# Mutating a nanobody against a BART domain-containing protein

The target, a BART domain-containing protein from Bacteroidota: MIVVKVTYSVHDDYVHMNKKMIESFLKDFRKLDGTQFLYTILQGGESNTFVHISQYKNKEIQDQLLRIPSFVLFQEQRDKNLAVEPKIEFMNFIGSSNDPF

The starting nanobody: EVQLVESGGGLVQAGGFLRLSCELRGSVFSAYGMAWFRQAPGKEREFVAGMFFEATYAEFVKGRFTISRDNAKSTVYLQMSSLKPEDTAIYFCARSRADYSVSPTTDYYYWGRGTQVTVSS

Structure prediction before any mutation:
Amino acid sequence: MIVVKVTYSVHDDYVHMNKKMIESFLKDFRKLDGTQFLYTILQGGESNTFVHISQYKNKEIQDQLLRIPSFVLFQEQRDKNLAVEPKIEFMNFIGSSNDPF
Amino acid sequence: EVQLVESGGGLVQAGGFLRLSCELRGSVFSAYGMAWFRQAPGKEREFVAGMFFEATYAEFVKGRFTISRDNAKSTVYLQMSSLKPEDTAIYFCARSRADYSVSPTTDYYYWGRGTQVTVSS
């Protein structure tokens, strides 16, 4: 299992568009086999800060999600509108109260 | 306009060394994997080395090359030593599309124009 936490902030005037881009790629992610990954997006206490927590069965599943065109477009547009650059943290899964997949 | 700008190539005698540099301009560097590829005339482009937090090397490198990166300068480096005539190629810098792992099969989206390395016998 691969677990990644990504934290970033966008410019205040991009917050609404960032959410729209997220909804667009989540729509495409929902077409995939949901038993192989879980992708969670959270908004921080500061409204312009976003946290993405993703869990993948393996590297092949992660590669599949990260290559989806709507996700690539989200990253390209986010990267032009950053207030704080993404911080990437690889994490170890300990557990959850329900099986996410 | 995202650009990858390689430098540091040139002509060197066998057994010599070179240090290649690649600067990413116009986009985020620190959140993405970086890699070096090479292509000799008439051959397919091949993976040399890649790095995000840790480095990965092709087997033909055999400890002769070292990849490193400086996030503050948005720059990745390839220190080449014990150079052989078969290392003669155009060396290309690449950034991953979104992948944090760097390997020969990672999806590299942005590419530099390359820098020529020529190793004479």

The target's site has a helical side, running from Lys59 to Asp79, and a hydrophobic patch on the strands, including Val6, Ile88 and Phe90. A loop carrying Leu82, Glu85 and Pro86 lies alongside. The nanobody meets this surface with all three CDRs.

Every structure here is computed, and each verdict on binding comes from those models, not from measurement. Residues are numbered sequentially along each chain, without antibody numbering. Mutations are always in the nanobody, and each mutant is compared with the baseline, the best design so far.

1. What does p.Asp99Ile/p.Asp107Gln do in CDR3? It is predicted to destabilize the complex greatly, leaving no reliable pose. Asp99 forms a salt bridge with the target's Lys59, though it also sits near the like-charged Asp63, and Asp107 rests against the target's Arg67. Removing both acids may leave those basic residues without partners.

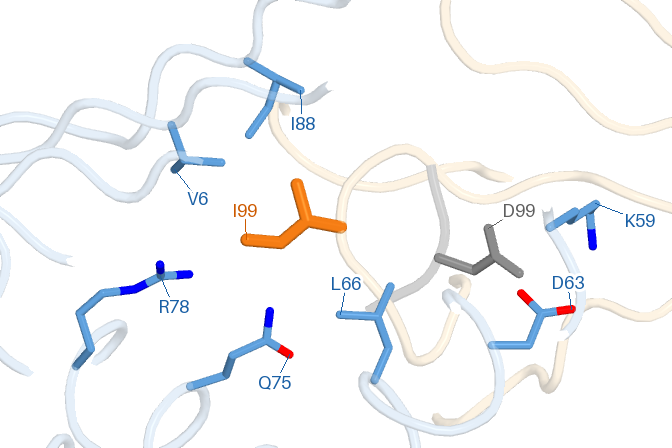
Close-up of p.Asp99Ile laid onto the earlier pose near target Lys59 and Asp63, with the old side chain gray, the new one orange and target residues blue. These views use one predicted model apiece and draw its polar contacts as dashes; the description keeps to bonds found in a majority of the models.

2. How does p.Phe53Tyr/p.Asp99Glu fare? It comes out ahead in the prediction and becomes the baseline. In CDR2, Tyr53 keeps the ring contact with the target's Phe90, adds packing on Ile88 and hydrogen-bonds to that residue's backbone. Glu99, one carbon longer than aspartate, trades the target's Lys59 for a salt bridge with Arg78 and a hydrogen bond to Gln75, escaping Asp63. Either mutation could account for the gain.

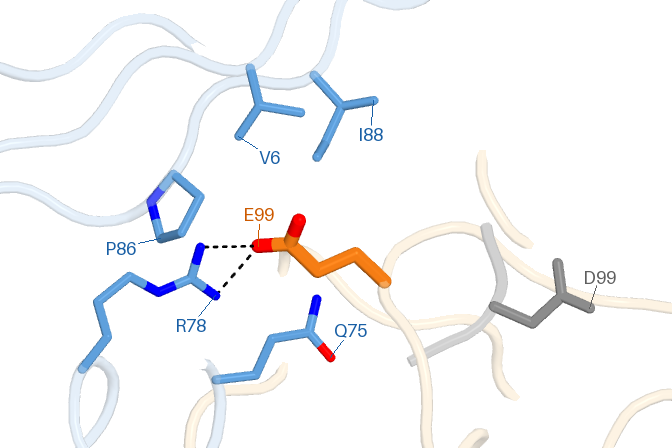
p.Asp99Glu with target Gln75, Arg78 and Ile88, the old binder laid onto the new pose.

3. What happens in CDR1 with p.Val28Asp/p.Ser30His? The mutant falls far behind in the prediction and finds no dependable pose. Val28 lies against the target's Asp79, and Ser30 hydrogen-bonds to its Glu85. A new acid here probably meets repulsion, while histidine may be too bulky to replace serine's bond.

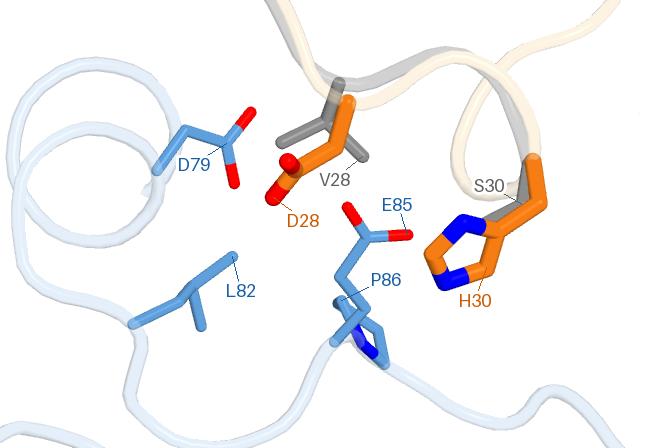
p.Val28Asp/p.Ser30His laid onto the earlier pose, beside target Asp79 and Glu85.

4. And p.Arg97Pro/p.Glu99Arg in CDR3? This pair is predicted to destabilize the complex severely, and the model cannot place the nanobody with confidence. Arg97 packs against the target's Val72, and Glu99 pairs with its Arg78. Reversing the charge at 99 would set arginine against arginine, and proline may distort the loop.

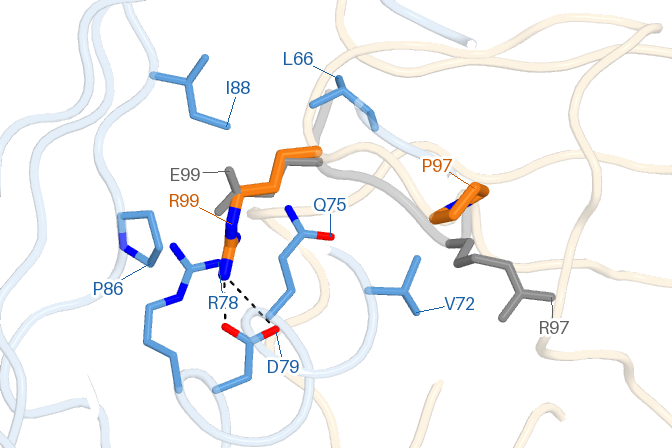
p.Arg97Pro/p.Glu99Arg with target Val72, Gln75 and Arg78.

5. Where does p.Val28Leu/p.Arg97Leu land? It is predicted to stabilize the complex, and both leucines carry forward. Leu28 reaches past the target's Asp79 to Glu85 and Pro86. Leu97 keeps the contact with the target's Val72 and adds Arg67, which now forms a salt bridge with the nanobody's Asp107 in place of a hydrogen bond to Thr105's backbone. Longer reach at 28 and less positive charge near Arg67 are both plausible contributors.

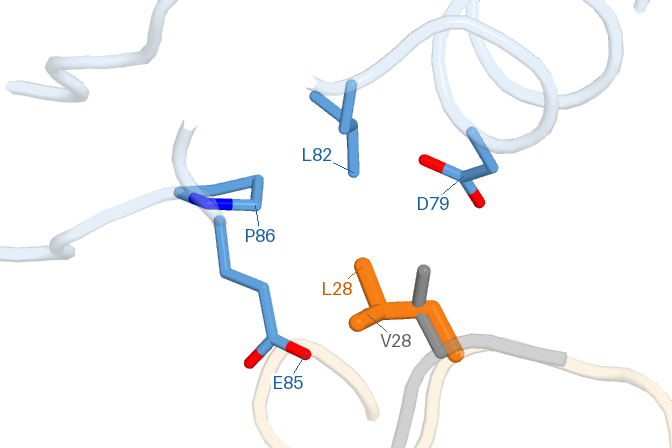
p.Val28Leu with target Asp79, Glu85 and Pro86.

6. What comes of p.Leu28Phe/p.Tyr100Arg? It comes out far behind in the prediction. Phe28 still lies along the target's loop, though it leaves Asp79. The bigger change is in CDR3, where Tyr100 packs against the target's Val4, Gln62, Leu66, Ile88 and Phe90 and hydrogen-bonds to Gln62. Arg100 retains only Leu66, suggesting that a flexible, charged chain fills this largely hydrophobic space poorly.

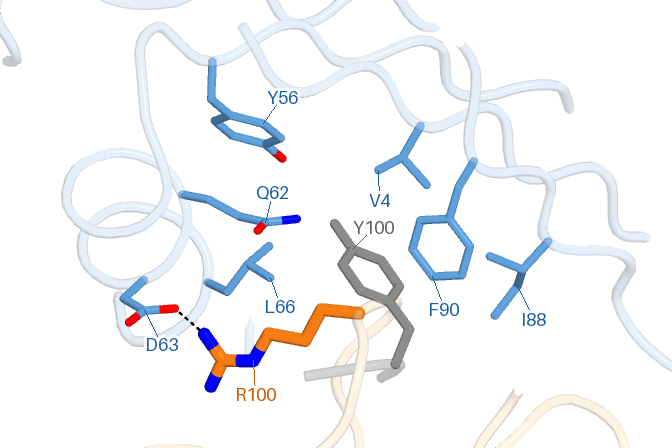
p.Tyr100Arg among target Val4, Gln62, Leu66, Ile88 and Phe90.

7. What about p.Phe52Leu/p.Thr56Ile/p.Ser101Lys? The trio comes out ahead in the prediction and is the new baseline. In CDR2, Leu52 keeps the target's Phe90 but gives up Ile88, and position 56 makes no stable contact before or after. In CDR3, Lys101 exchanges serine's hydrogen bond to the target's Lys59 for packing on Phe90, probably through its long carbon chain. The nanobody's Tyr32 picks up hydrogen bonds to target Gln75 and Arg78, while Tyr53 leaves Phe90 and Leu97 leaves Val72. The gain may reflect this overall resettling.

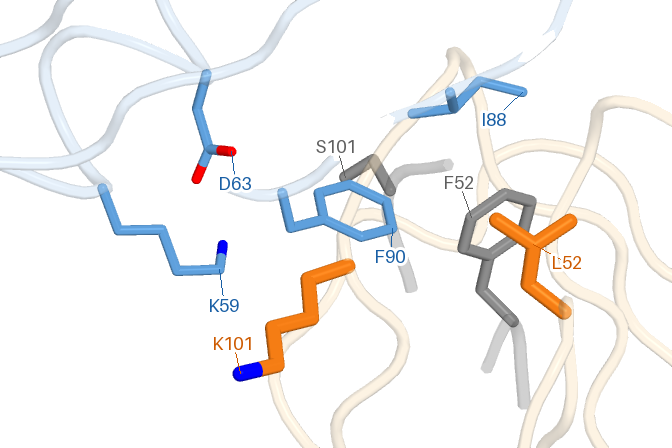
p.Phe52Leu/p.Ser101Lys with target Lys59, Ile88 and Phe90.

8. How does CDR3 respond to p.Ala98Ser/p.Thr106Ser? The pair is predicted to destabilize the complex substantially. Position 98 still rests on the target's Leu66, and 106 still only grazes its Lys59. Elsewhere, the nanobody's Tyr32 loses its packing on target Gln75 and its bond to Arg78. A hydroxyl may suit Leu66 poorly, but the contacts do not fully explain so large a drop.

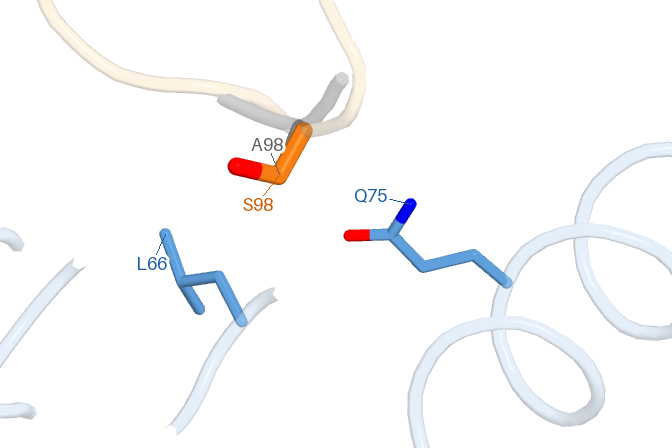
p.Ala98Ser beside target Leu66 and Gln75.

9. What is the effect of p.Ala31Ser/p.Tyr53Leu/p.Tyr100Phe? The prediction puts it far behind. In CDR1, Ser31 merely brushes the target's Pro86, where alanine packs. Leu53 moves to the target's Phe90 and loses the bond to the Ile88 backbone. Phe100 sits well among the target's hydrophobic residues but cannot make the hydrogen bond that the baseline's Tyr100 now makes to Asp63. Added hydrophobic contact apparently does not make up for these losses.

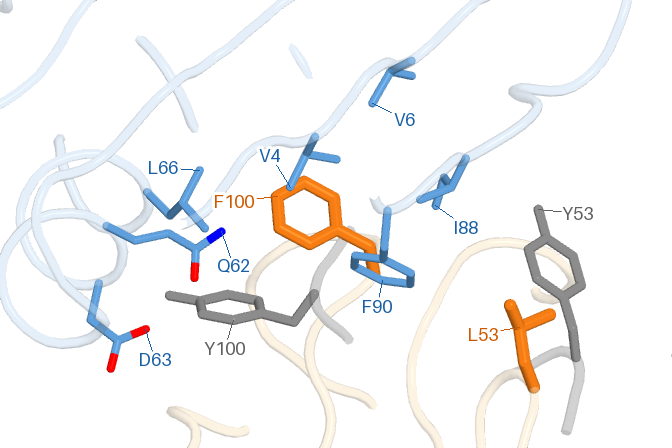
p.Tyr53Leu/p.Tyr100Phe with target Asp63, Leu66, Ile88 and Phe90.

10. What does p.Ser30Leu/p.Tyr32His do to CDR1? It is predicted to destabilize the complex sharply, with no trustworthy pose. Leucine has no hydroxyl to replace Ser30's bond to the target's Glu85. Tyr32 hydrogen-bonds to the target's Gln75, Arg78 and Asp79, and the shorter histidine probably cannot span that network.

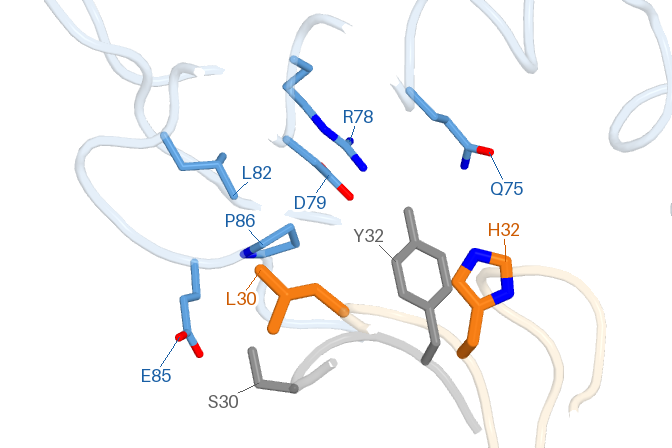
p.Ser30Leu/p.Tyr32His with target Gln75, Arg78, Asp79 and Glu85.

11. How about p.Tyr32Val/p.Tyr53Leu/p.Leu97Gly, one mutation in each CDR? It trails far behind in the prediction, and its placement is uncertain. Both tyrosines lose the hydroxyls that can bond to the target, at Gln75, Arg78 and Asp79 for one and Ile88 for the other. Glycine also removes the side chain lying against the target's Arg67 and may loosen CDR3. These costs cannot be separated.

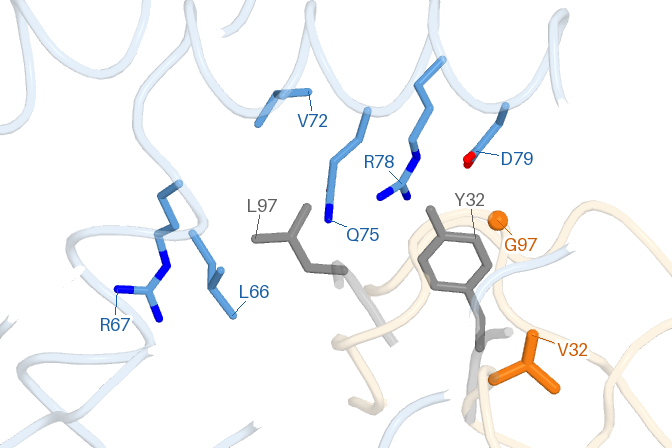
p.Tyr32Val/p.Leu97Gly with target Arg67, Gln75, Arg78 and Asp79.

12. What follows from p.Ser30Thr/p.Tyr32Pro? The mutant is predicted to destabilize the complex heavily, and no convincing pose emerges. Threonine keeps a hydroxyl that could in principle reach the target's Glu85. Proline is the likelier cause, since it removes Tyr32's ring and hydroxyl from the target's helix and constrains the CDR1 backbone.

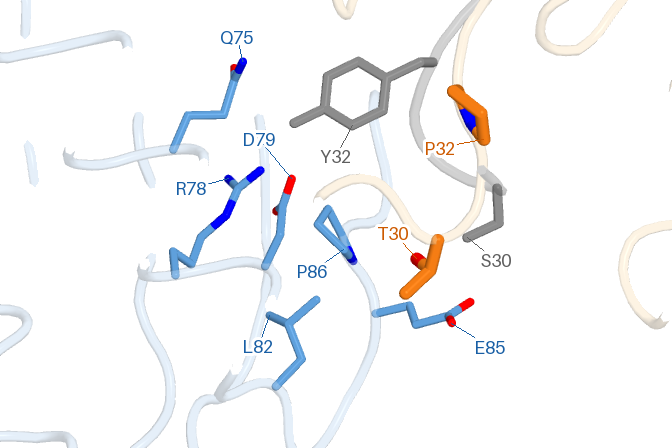
p.Ser30Thr/p.Tyr32Pro laid onto the earlier pose, near target Gln75, Arg78, Asp79 and Glu85.

13. How does p.Tyr53Ser/p.Glu99Asn turn out? It lands far behind in the prediction, without a well-defined pose. Serine is probably too short to reach the target's Ile88 backbone as Tyr53 does. Glu99 lies against the target's Val6 and Ile88 while pairing with Arg78, and the shorter, neutral asparagine cannot form that salt bridge.

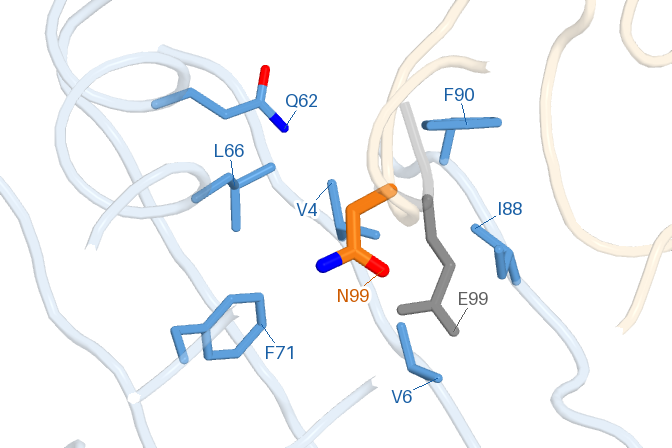
p.Glu99Asn with target Val6, Leu66, Ile88 and Phe90.

14. What does p.Leu28Ile/p.Tyr110Phe bring? It comes out behind in the prediction, though by less than the other losses so far. Ile28 keeps the target's Asp79, Leu82 and Pro86 but misses Glu85, perhaps because it branches closer to the backbone than leucine. In CDR3, Phe110 loses tyrosine's faint contact with the target's Glu76. The bond from the nanobody's Tyr32 to target Arg78 also disappears.

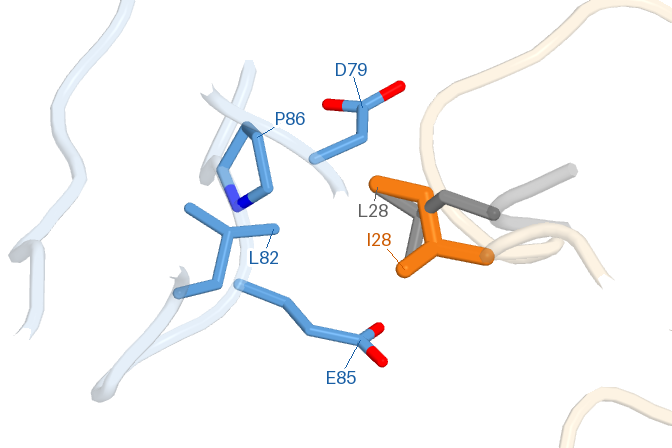
p.Leu28Ile with target Asp79, Leu82, Glu85 and Pro86.

15. What happens with p.Tyr32Asn/p.Tyr53Asn? The prediction is that it greatly destabilizes the complex, and the pose is unreliable. Asparagine can form hydrogen bonds, but it lacks the length and flat surface that these tyrosines bring to the target's Gln75, Asp79 and Ile88. Polarity alone seems insufficient in at least one of the two positions.

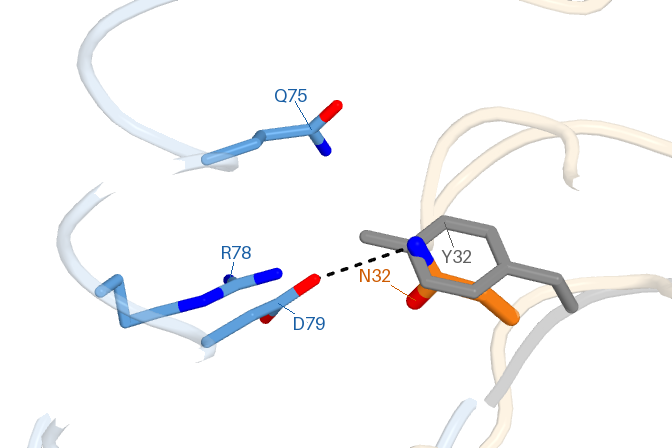
p.Tyr32Asn facing target Gln75, Arg78 and Asp79.

16. Where does p.Tyr53Phe/p.Leu97Pro/p.Lys101Asp end up? It finishes far behind in the prediction. Without a hydroxyl, Phe53 loses the target's Ile88 backbone and settles on Phe90. Pro97 gives up Leu97's packing on the target's Arg67 and its backbone hydrogen bond to Gln75. Asp101 still touches the target's Phe90, though an acid probably suits that ring less than lysine does. New bonds from the nanobody's Thr106 and Tyr110 to target Lys59 and Glu76 do not appear to compensate.

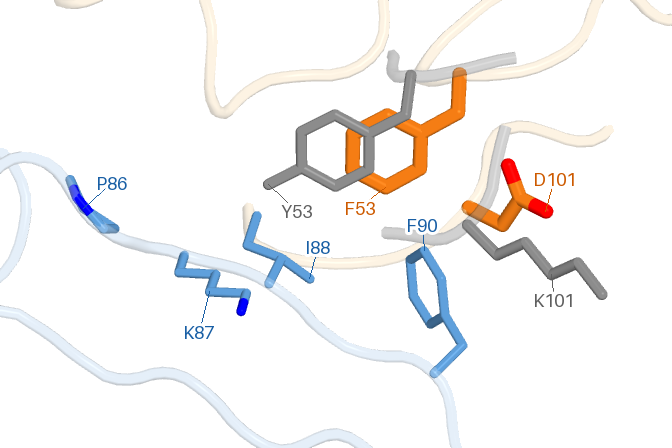
p.Tyr53Phe/p.Lys101Asp with target Ile88 and Phe90.

17. And p.Tyr53Met/p.Ala98Thr/p.Glu99Leu? This mutant is predicted to destabilize the complex by a wide margin. Met53 trades the target's Ile88 for Phe90, and Thr98 adds Gln75 to its Leu66 contact. Leu99 packs on the target's Pro86 and Ile88 and makes a backbone bond to Gln75, but the Arg78 salt bridge is gone. The nanobody's Tyr32 also loses its bonds to target Gln75 and Arg78. Again, extra packing seems a poor exchange for polar anchors.

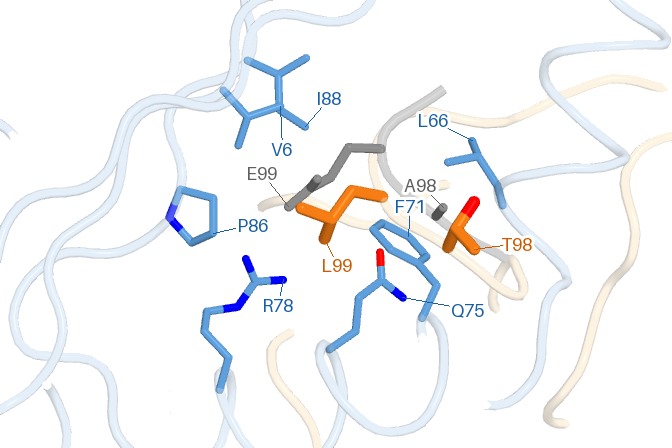
p.Ala98Thr/p.Glu99Leu with target Leu66, Gln75, Arg78, Pro86 and Ile88.

The best design overall is mutant 7, which carries p.Val28Leu/p.Phe52Leu/p.Phe53Tyr/p.Thr56Ile/p.Arg97Leu/p.Asp99Glu/p.Ser101Lys. It comes out far ahead of the starting nanobody in the prediction, with a confidently modelled interface.

Its sequence: EVQLVESGGGLVQAGGFLRLSCELRGSLFSAYGMAWFRQAPGKEREFVAGMLYEAIYAEFVKGRFTISRDNAKSTVYLQMSSLKPEDTAIYFCARSLAEYKVSPTTDYYYWGRGTQVTVSS

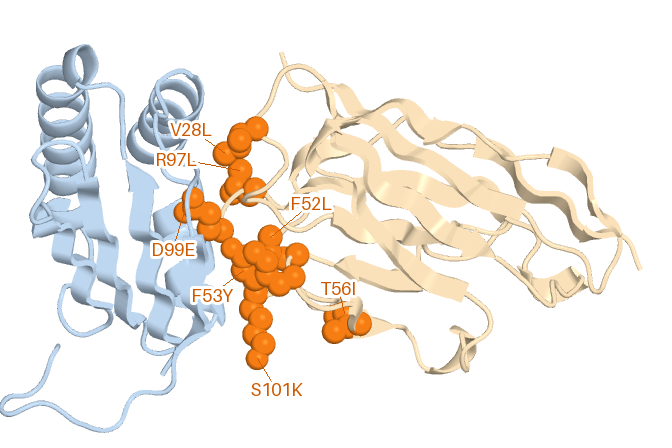
The whole final complex, with the target pale blue, the nanobody pale orange and the side chains that differ from the start as orange spheres.

What does this target want from a binder? Since every mutant combines mutations, the preference at any one position is an inference. The predictions favor long side chains that both pack and make a polar contact. Tyr32 meets the target's Gln75, Arg78 and Asp79, Tyr53 reaches its Ile88 backbone, and Glu99 lies across its Val6 and Ile88 to pair with Arg78. Tyr100 covers the target's Leu66 and bonds to Asp63.

Around these anchors, the predictions favor Leu28 along the target's loop, Leu97 and Asp107 beside its Arg67, and Leu52 and Lys101 against its Phe90. Small residues fill in the rest: Ser30 at the target's Glu85, Ala31 at Pro86 and Ala98 at Leu66. Ile56 has no evident role at the interface.

The predictions disfavor replacing the anchoring tyrosines, removing or reversing the negative charge at 99, placing an acid at 28, and putting proline at 32 or 97. They favor adding hydrophobic contact while keeping the anchors' hydrogen bonds and salt bridge in place.